Engineer: The site on this bacterial DNA-directed DNA polymerase mixes acidic side chains with aromatic and aliphatic ones. A binder has to cover the greasy surface without burying carboxylates that have no hydrogen-bond partner.

The target sequence is: MKFVAFDIETTGTVAGVDRIVELGGVAFENGQPVGRFSTLVNPMIPIPIGASRVNGITDDMVVGQPTIDKVLPDFAEFCGDLPLVAHNSPFDSQFLTSDIKLFEAPAPRGTVLDTLPVARKVFPGLLNYKLETLINHLAIEKTHFHRAEADAAYCGQLFIKILEKMGGNVGVENILALMGRPEFRFPQIIPSPKQLSLLGL

The starting nanobody is: QWQLVESGGGLVQAGGSLRLSCTASGFTRSPRTKGWYRQTAGNEREWVAFIFRRGTISYADSVKGRFTISRDNAKNTVYLQMNSLKPEDTAVYYCATLIGPGFLADIYWGQGTPVTVSS

Co-folded model of the target and the binder:
């Protein structure tokens, strides 16, 4: 299966109030990472110390970085119509949806899959289903946590382990059935003529 | 017929600099998303740097702060300025571009340009 695993880092936990400070994606083909999307994002607000302590991203790291409205069109191009994969995907999806609507930006077109509920069913009996716990359980080589590209890569490797455990010929519909939630896709906004000019469309 | 032509490779001492260029020709649409991969002997091609259609830039951690990607859309050319080169940067460097929807469907490759960094 071809797919894009993705992850964000934020200033806090409330979509529409807190801001994205990093967006990461890793494209996978035949179980191998074949492309990467990684950028810091200027949230245009100060980053709370509590968020910086978790993700290692400070105000001086994001000054001079693009704002999310500049990043979203390129992320949408990177993802195309490939399935998207995230760990606890409603968190990431809510933040991205808020900014897609706010800026009338292009969005990825693929179905968003969530490794969290699927991992609970495929690898039962763990203490918890945090990404770090699953990575340790599955002996996936780790480098850094709480950075968006690294966590996207871990999520992608976790998804590959899920597909292997489920056997061959696993498709998107099989994963959706295990998630136990309605299918989610990002909204596709038709931008106004003024916004088309600002987005370079 | 589409072509991606890399140039600027060669032999350089550690700590030196090289500038790679890749010119695209024969495309009906000028693809703006371009980048660089590299390959050492016996290994898979690894991603190095990409510049996307609207200017988002992504670097591999191993090259951040040392390599700079840029482009000239009028010339259909992407550049990789490589500074503070290390022996581990020795590889064949491949230009790549995205054509069509999605990153994986339509990657088009150059022929590669060898870079050797001596210690």

Analyst: The structures and outcomes here all come from computed predictions of the interface, not from measurements. Numbering runs sequentially along each chain, with no antibody scheme. At the start, the binder's CDR2 lies against target F37, D74 and F78, while CDR3 reaches target A27, V34 and F78. Each mutant is compared with the running best, initially this design.

Engineer: Binder T56 in CDR2 rests against target F37 and T39 and hydrogen-bonds to target D74 through both backbone and side chain. What does T56R do?

Analyst: It is predicted to weaken binding greatly, and no reliable pose emerges. Arginine may look suited to an aspartate, but it probably cannot fit where the short threonine places its hydroxyl.

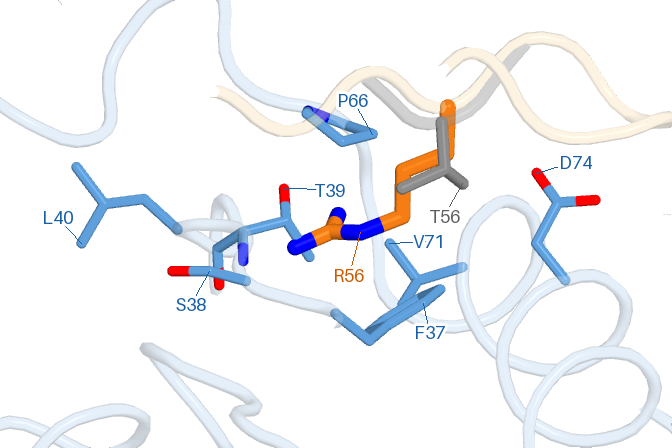
T56R laid onto the earlier pose near target F37, T39 and D74, with the old side chain gray, the new one orange and target residues blue. Only one of the repeated predictions is pictured each time, with dashes for its possible hydrogen bonds; the text goes by what most predictions agree on, which may be fewer bonds.

Engineer: Binder R54 touches target P73, bonds to target D74 through its backbone, and bonds to the backbone of target L199. What about R54P?

Analyst: That is predicted to be severely damaging, leaving the binder's placement uncertain. Proline has no amide hydrogen to donate and restricts the backbone, so it could both remove the bond to target D74 and distort the loop.

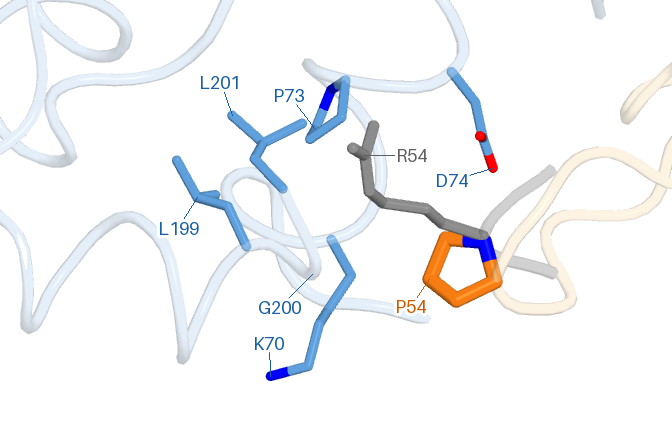
R54P laid onto the earlier pose near target P73, D74 and L199.

Engineer: And I57T? That CDR2 isoleucine only grazes target S38.

Analyst: It is predicted to weaken binding. The mutant has no dependable pose, and so slight an original contact does not explain the loss.

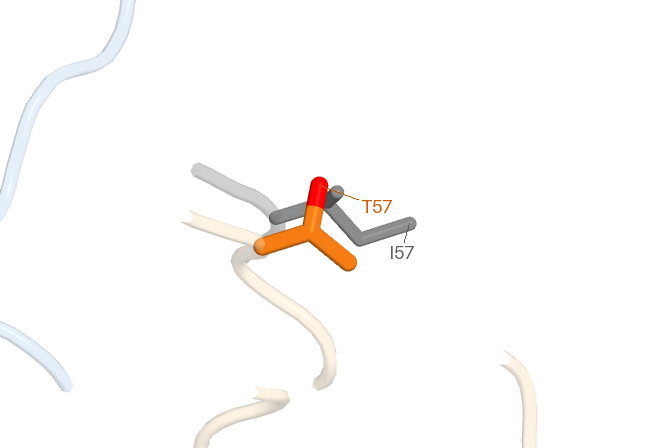
I57T, with no target residue near enough to draw.

Engineer: R54F/G55Y/T56L replaces three consecutive binder residues whose backbones all bond to target D74. How does it fare?

Analyst: It is predicted to weaken binding sharply, with no trustworthy pose. Bulky, largely hydrophobic groups may crowd the turn around the carboxylate, and leucine lacks threonine's hydroxyl, but no single edit can be blamed.

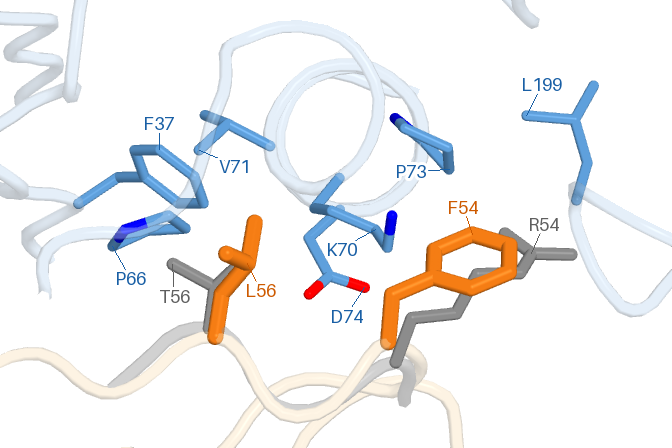
T56L and R54F laid onto the earlier pose near target F37, P73 and D74.

Engineer: Binder F52 sits against target F37, D74 and F78. What happens in F52K/R54N, which also replaces the arginine beside target P73 and L199?

Analyst: The pair is predicted to be highly damaging, and new contacts cannot be assigned. Putting a charge in an aromatic patch is a plausible cost, although the asparagine's share is unknown.

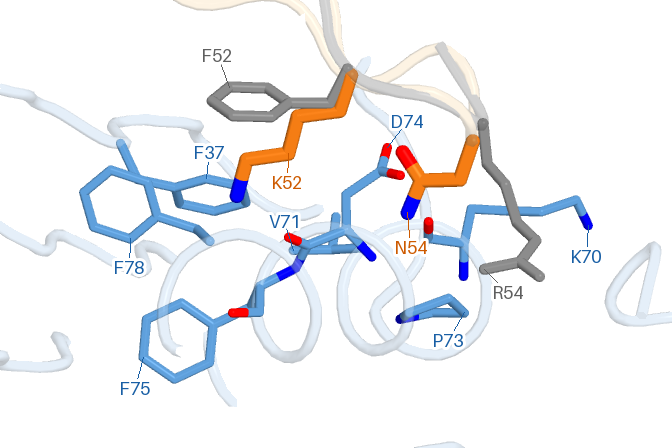
F52K and R54N laid onto the earlier pose near target F37, D74 and F78.

Engineer: F52V/G55Y changes that same phenylalanine and the glycine whose backbone bonds to target D74. What is the result?

Analyst: This mutant is predicted to weaken binding greatly and has no settled pose. Valine is hydrophobic but may be too short to fill the ring's space, while tyrosine may strain a turn that glycine adopts easily.

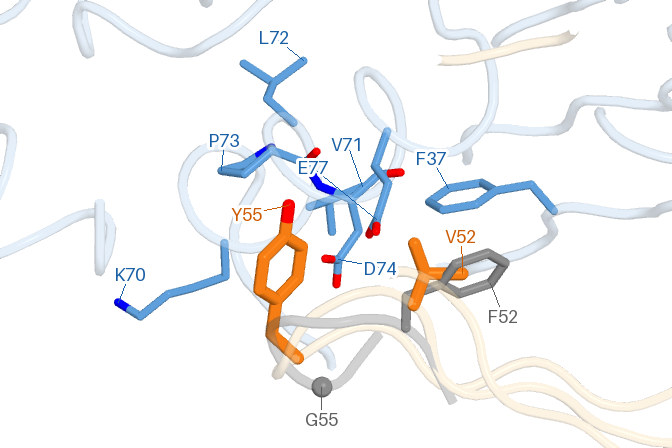
F52V and G55Y laid onto the earlier pose near target F37, D74 and E77.

Engineer: In CDR1, binder T33 hydrogen-bonds to target E77, as binder T56 does to target D74. What does T33R/T56R give?

Analyst: It is predicted to be very damaging, again without a reliable pose. T56R does comparable harm alone, so this says little about T33R. The starting design is still the running best.

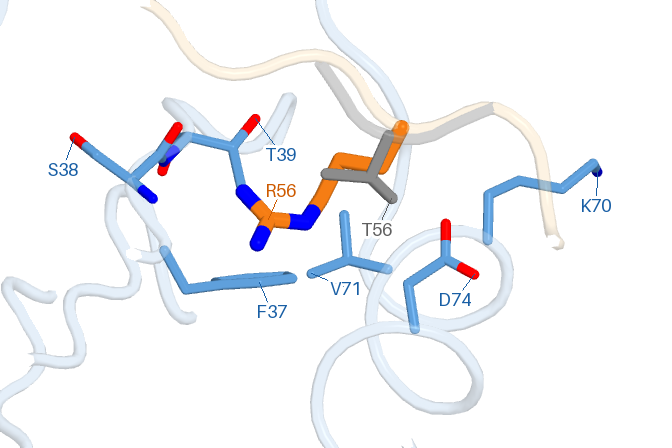
T56R laid onto the earlier pose near target F37, T39 and D74.

Engineer: What about I99L, at a CDR3 position with no persistent target contact?

Analyst: It is predicted to strengthen binding and becomes the running best. Leucine makes no lasting contact either, so the contacts offer no explanation. An effect on loop shape is possible.

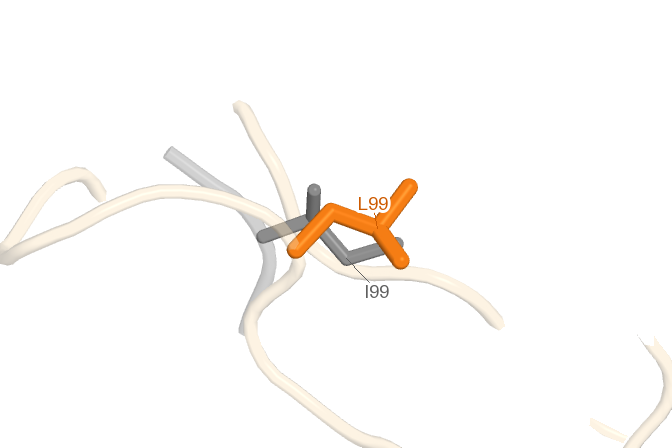
I99L, with no target residue near enough to draw.

Engineer: Binder R54 still meets target P73, D74 and L199, and lies near the positive target K70. Binder G102 in CDR3 brushes target E77, F78 and G80. How does R54A/G102Q compare?

Analyst: It is predicted to strengthen binding greatly, and both edits carry forward. Binder A54 keeps the backbone bond to target D74 and touches target L198, while binder Q102 bonds to target D81. Binder R53 now lies against target L199 and bonds to its backbone, and binder S58 gains a bond to the backbone of target R36. Relief of repulsion from target K70 may contribute, though neither edit is isolated. The arginine side chain at 54 appears dispensable.

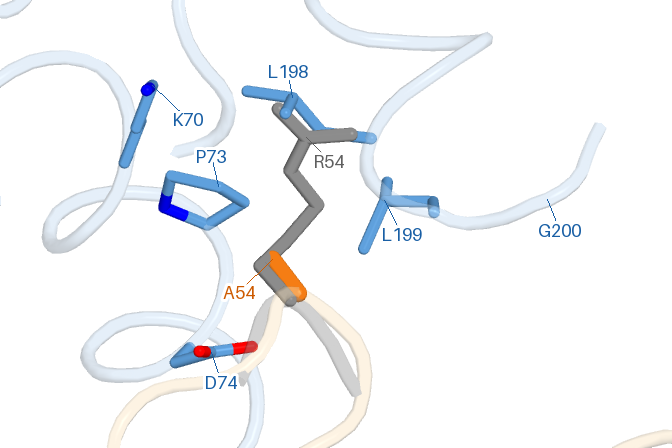
R54A near target K70, D74, L198 and L199.

Engineer: Binder T33 and G55 bond to target E77 and D74 respectively, and binder S58 bonds to the backbone of target R36 and S38. What does T33Y/G55Y/S58E do?

Analyst: It is predicted to be severely damaging, and no pose is convincing. Three small residues become larger at close polar contacts, so crowding is a likely cause.

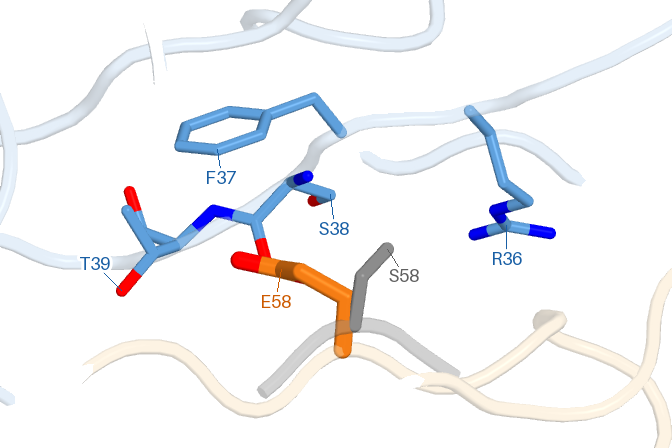
S58E laid onto the earlier pose near target R36, F37 and S38.

Engineer: Binder P31 and Y59 have no stable target contact, and binder Q102 bonds to target D81. What about P31T/Y59Q/Q102E?

Analyst: This combination is predicted to be advantageous and becomes the running best. Binder T31 has no lasting contact, binder Q59 skims target E149, and binder E102 lies near the like-charged target D81. Binder S58 gains packing against target S38, while framework W47 loses target G35. These contacts do not readily explain the gain, and they are no evidence that pairing acids helps.

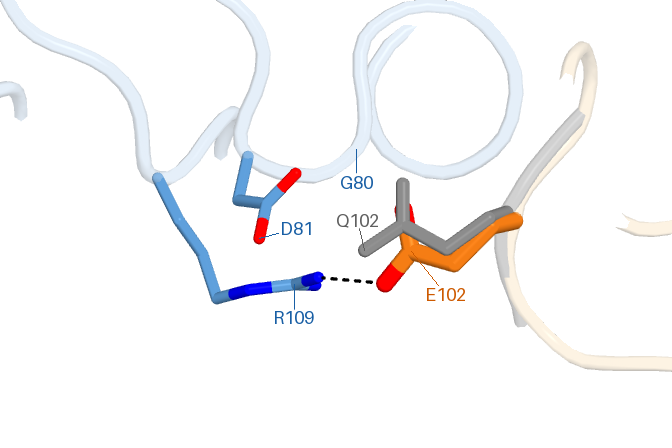
Q102E near target G80, D81 and R109.

Engineer: Binder R53 now forms a salt bridge with target E77, touches target L199 and makes a backbone bond to target D74. Binder S58 meets target F37 and S38, and binder F103 rests on target F78. How does R53H/S58V/F103L fare?

Analyst: It is predicted to weaken binding drastically, with no reliable placement. Losing a dependable positive charge, a hydroxyl and a phenyl ring together probably undermines several parts of the interface.

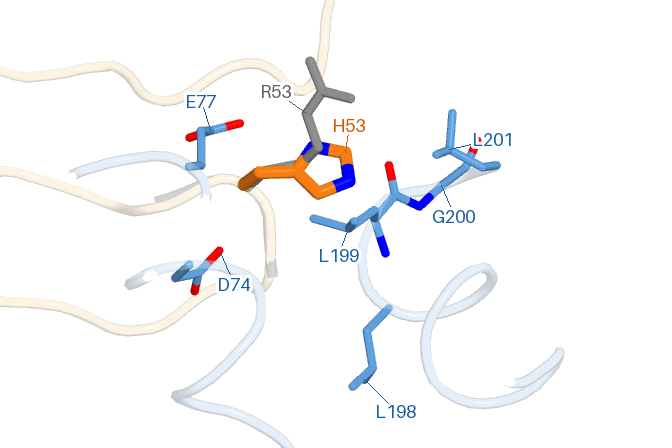
R53H laid onto the earlier pose near target D74, E77 and L199.

Engineer: T33N/R53S/F103I changes the same arginine and phenylalanine, plus the threonine bonded to target E77. What follows?

Analyst: It is predicted to be highly damaging. Binder N33 and S53 both hydrogen-bond to target E77, and framework D61 and K64 reach target H146. However, the salt bridge is gone, position 53 no longer touches target L199, and binder I103 has no stable contact. The added polar contacts apparently cannot replace the lost charge pairing and packing.

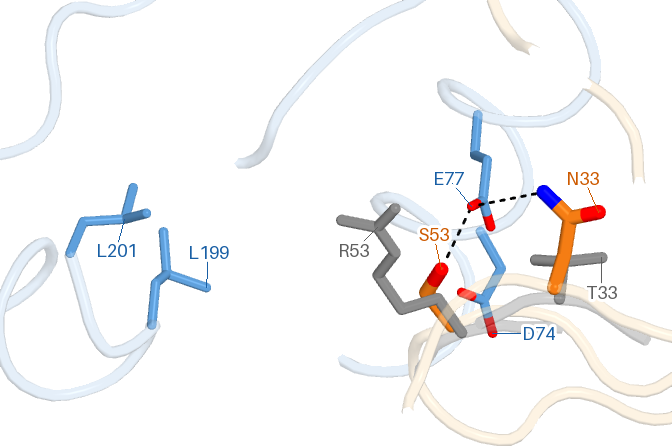
R53S and T33N near target D74, E77 and L199.

Engineer: Binder S58 lies against target F37 and S38, bonding to the latter's backbone, and binder E102 sits near target D81. What does S58T/E102G do?

Analyst: It is predicted to weaken binding. Binder T58 keeps the bond but loses packing against target S38, binder G102 only brushes target E77 and G80, and binder L98 leaves target E77. The extra methyl or a looser CDR3 might outweigh the relief of charge repulsion.

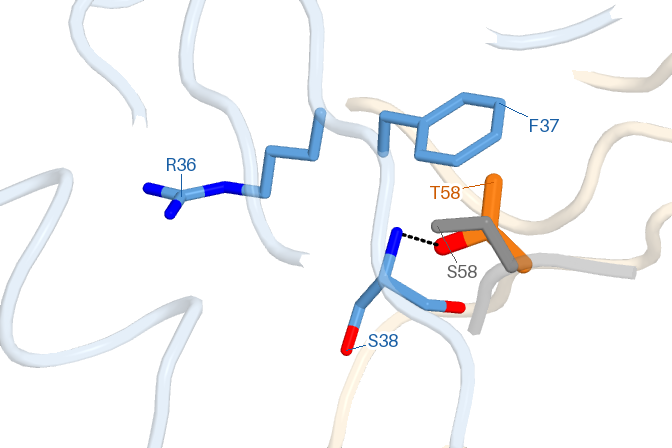
S58T near target R36, F37 and S38.

Engineer: In the binder's CDR3, L98 touches target E77, F103 touches target F78, and L104 meets target A27, V34 and L82. What about L98R/F103M/L104F?

Analyst: That mutant is predicted to be damaging. Binder M103 touches target G35 and F78, and binder F104 adds target K2 and E29, but binder R98 finds no steady partner. Binder T33 loses its bond to target E77, as does framework Y37 to the backbone of target V34. The broader packing may shift the binder at the expense of those bonds.

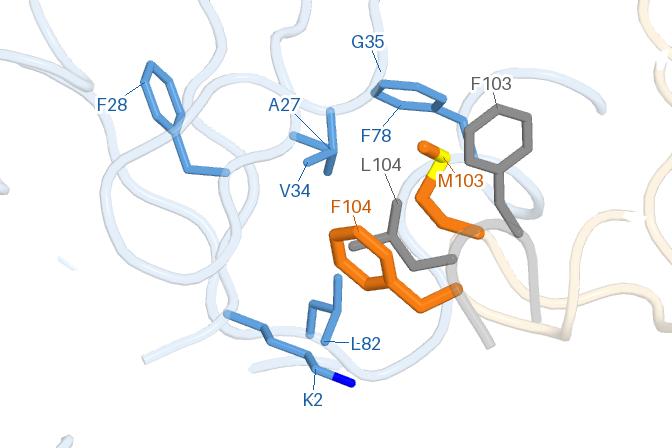
L104F and F103M near target A27, V34, F78 and L82.

Engineer: F52W/E102D/L104Q alters the ring against target F37, D74 and F78, the acid near target D81, and the leucine on target A27, V34 and L82. What is the prediction?

Analyst: It is predicted to weaken binding greatly. Binder W52 keeps the same partners, binder D102 forms a salt bridge with target K2 but approaches the acidic target E29, and binder F103 gains packing. Binder Q104 touches target E29 and V34 but loses target A27 and L82. A polar amide on that hydrophobic patch is one plausible cause.

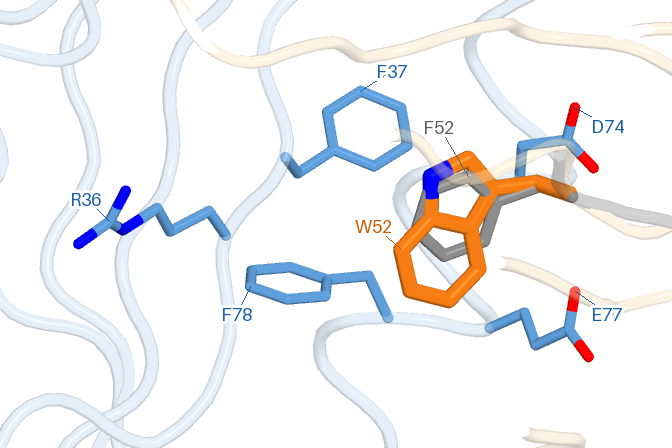
F52W near target F37, D74 and F78.

Engineer: And F52W/E102G/I107K? It starts from the same contacts at 52 and 102, while binder I107 in CDR3 has no regular target partner.

Analyst: It is predicted to strengthen binding and becomes the running best. Binder W52 adds target E77 to its contacts, the backbones of binder G102 and R53 both bond to that residue, and binder K107 has no lasting contact. Some contacts go, including framework Y37's bond to target V34. Closer engagement of target E77 may explain the gain. F52W and E102G each also occur in a mutant predicted to bind less well, so the accompanying edits matter.

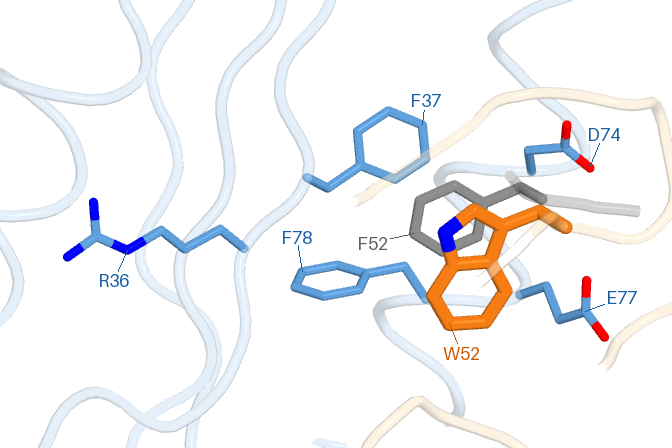
F52W near target F37, D74, E77 and F78.

Engineer: Binder T33 now both presses against target E77 and hydrogen-bonds to it. What does T33K do?

Analyst: It is predicted to weaken binding. Binder K33 and R53 both form salt bridges with target E77, but R53 loses its backbone bond there, and binder F103 loses target V34. The long lysine probably disturbs a close fit that threonine allows.

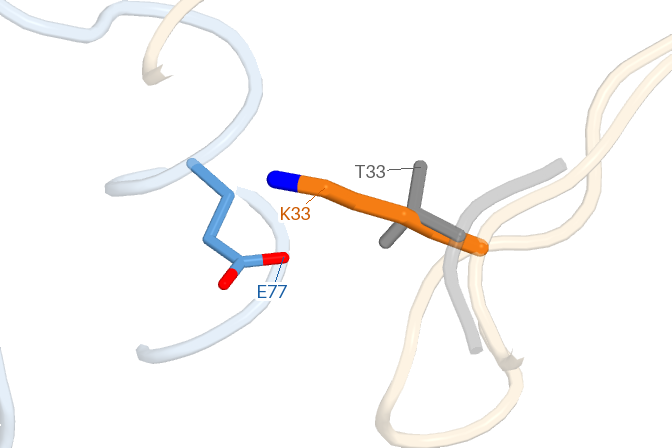
T33K beside target E77.

Engineer: Which design is best overall?

Analyst: It is the one reached with F52W/E102G/I107K, which is predicted to bind far more strongly than the start. Its net edits are P31T/F52W/R54A/Y59Q/I99L/I107K, with position 102 back at glycine.

Its sequence is: QWQLVESGGGLVQAGGSLRLSCTASGFTRSTRTKGWYRQTAGNEREWVAFIWRAGTISQADSVKGRFTISRDNAKNTVYLQMNSLKPEDTAVYYCATLLGPGFLADKYWGQGTPVTVSS

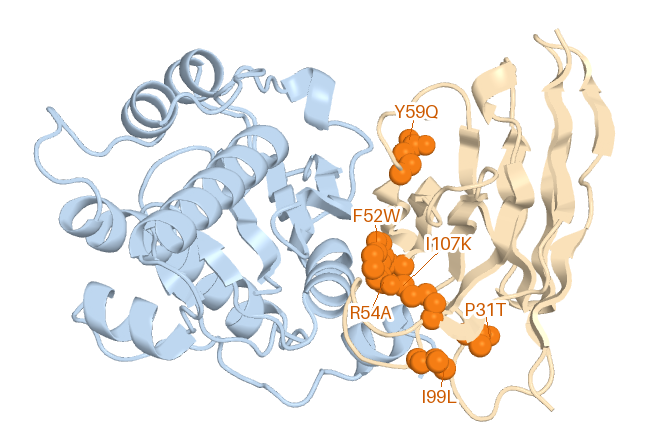
The whole final complex, with the target pale blue, the binder pale orange and side chains that differ from the start as orange spheres.

Engineer: So what does this target want from a binder?

Analyst: The predictions favor a compact CDR2 turn, with the backbones of binder residues 53 to 56 bonding to target D74. Alanine at 54, glycine at 55 and threonine at 56 suit that turn, and a small serine at 58 bonds to the neighboring target strand. Target E77 is best served by binder T33 and by backbone bonds from binder R53 and G102, while R53 also lies against target L199 and L201.

For the hydrophobic surface, they favor an aromatic residue at binder position 52 against target F37 and F78, phenylalanine at 103 against target F78, and leucine at 104 against target A27 and L82. Many of these preferences rest on combined edits. Leucine at binder position 99 and isoleucine at 57 have support from single edits, despite little or no target contact.

The predictions disfavor proline at 54, bulky replacements at 55 and 56, and combinations that put polar side chains on the hydrophobic patches. They also argue against answering every target acid with a long positive side chain: at binder positions 33 and 56, a short threonine is predicted to bind better.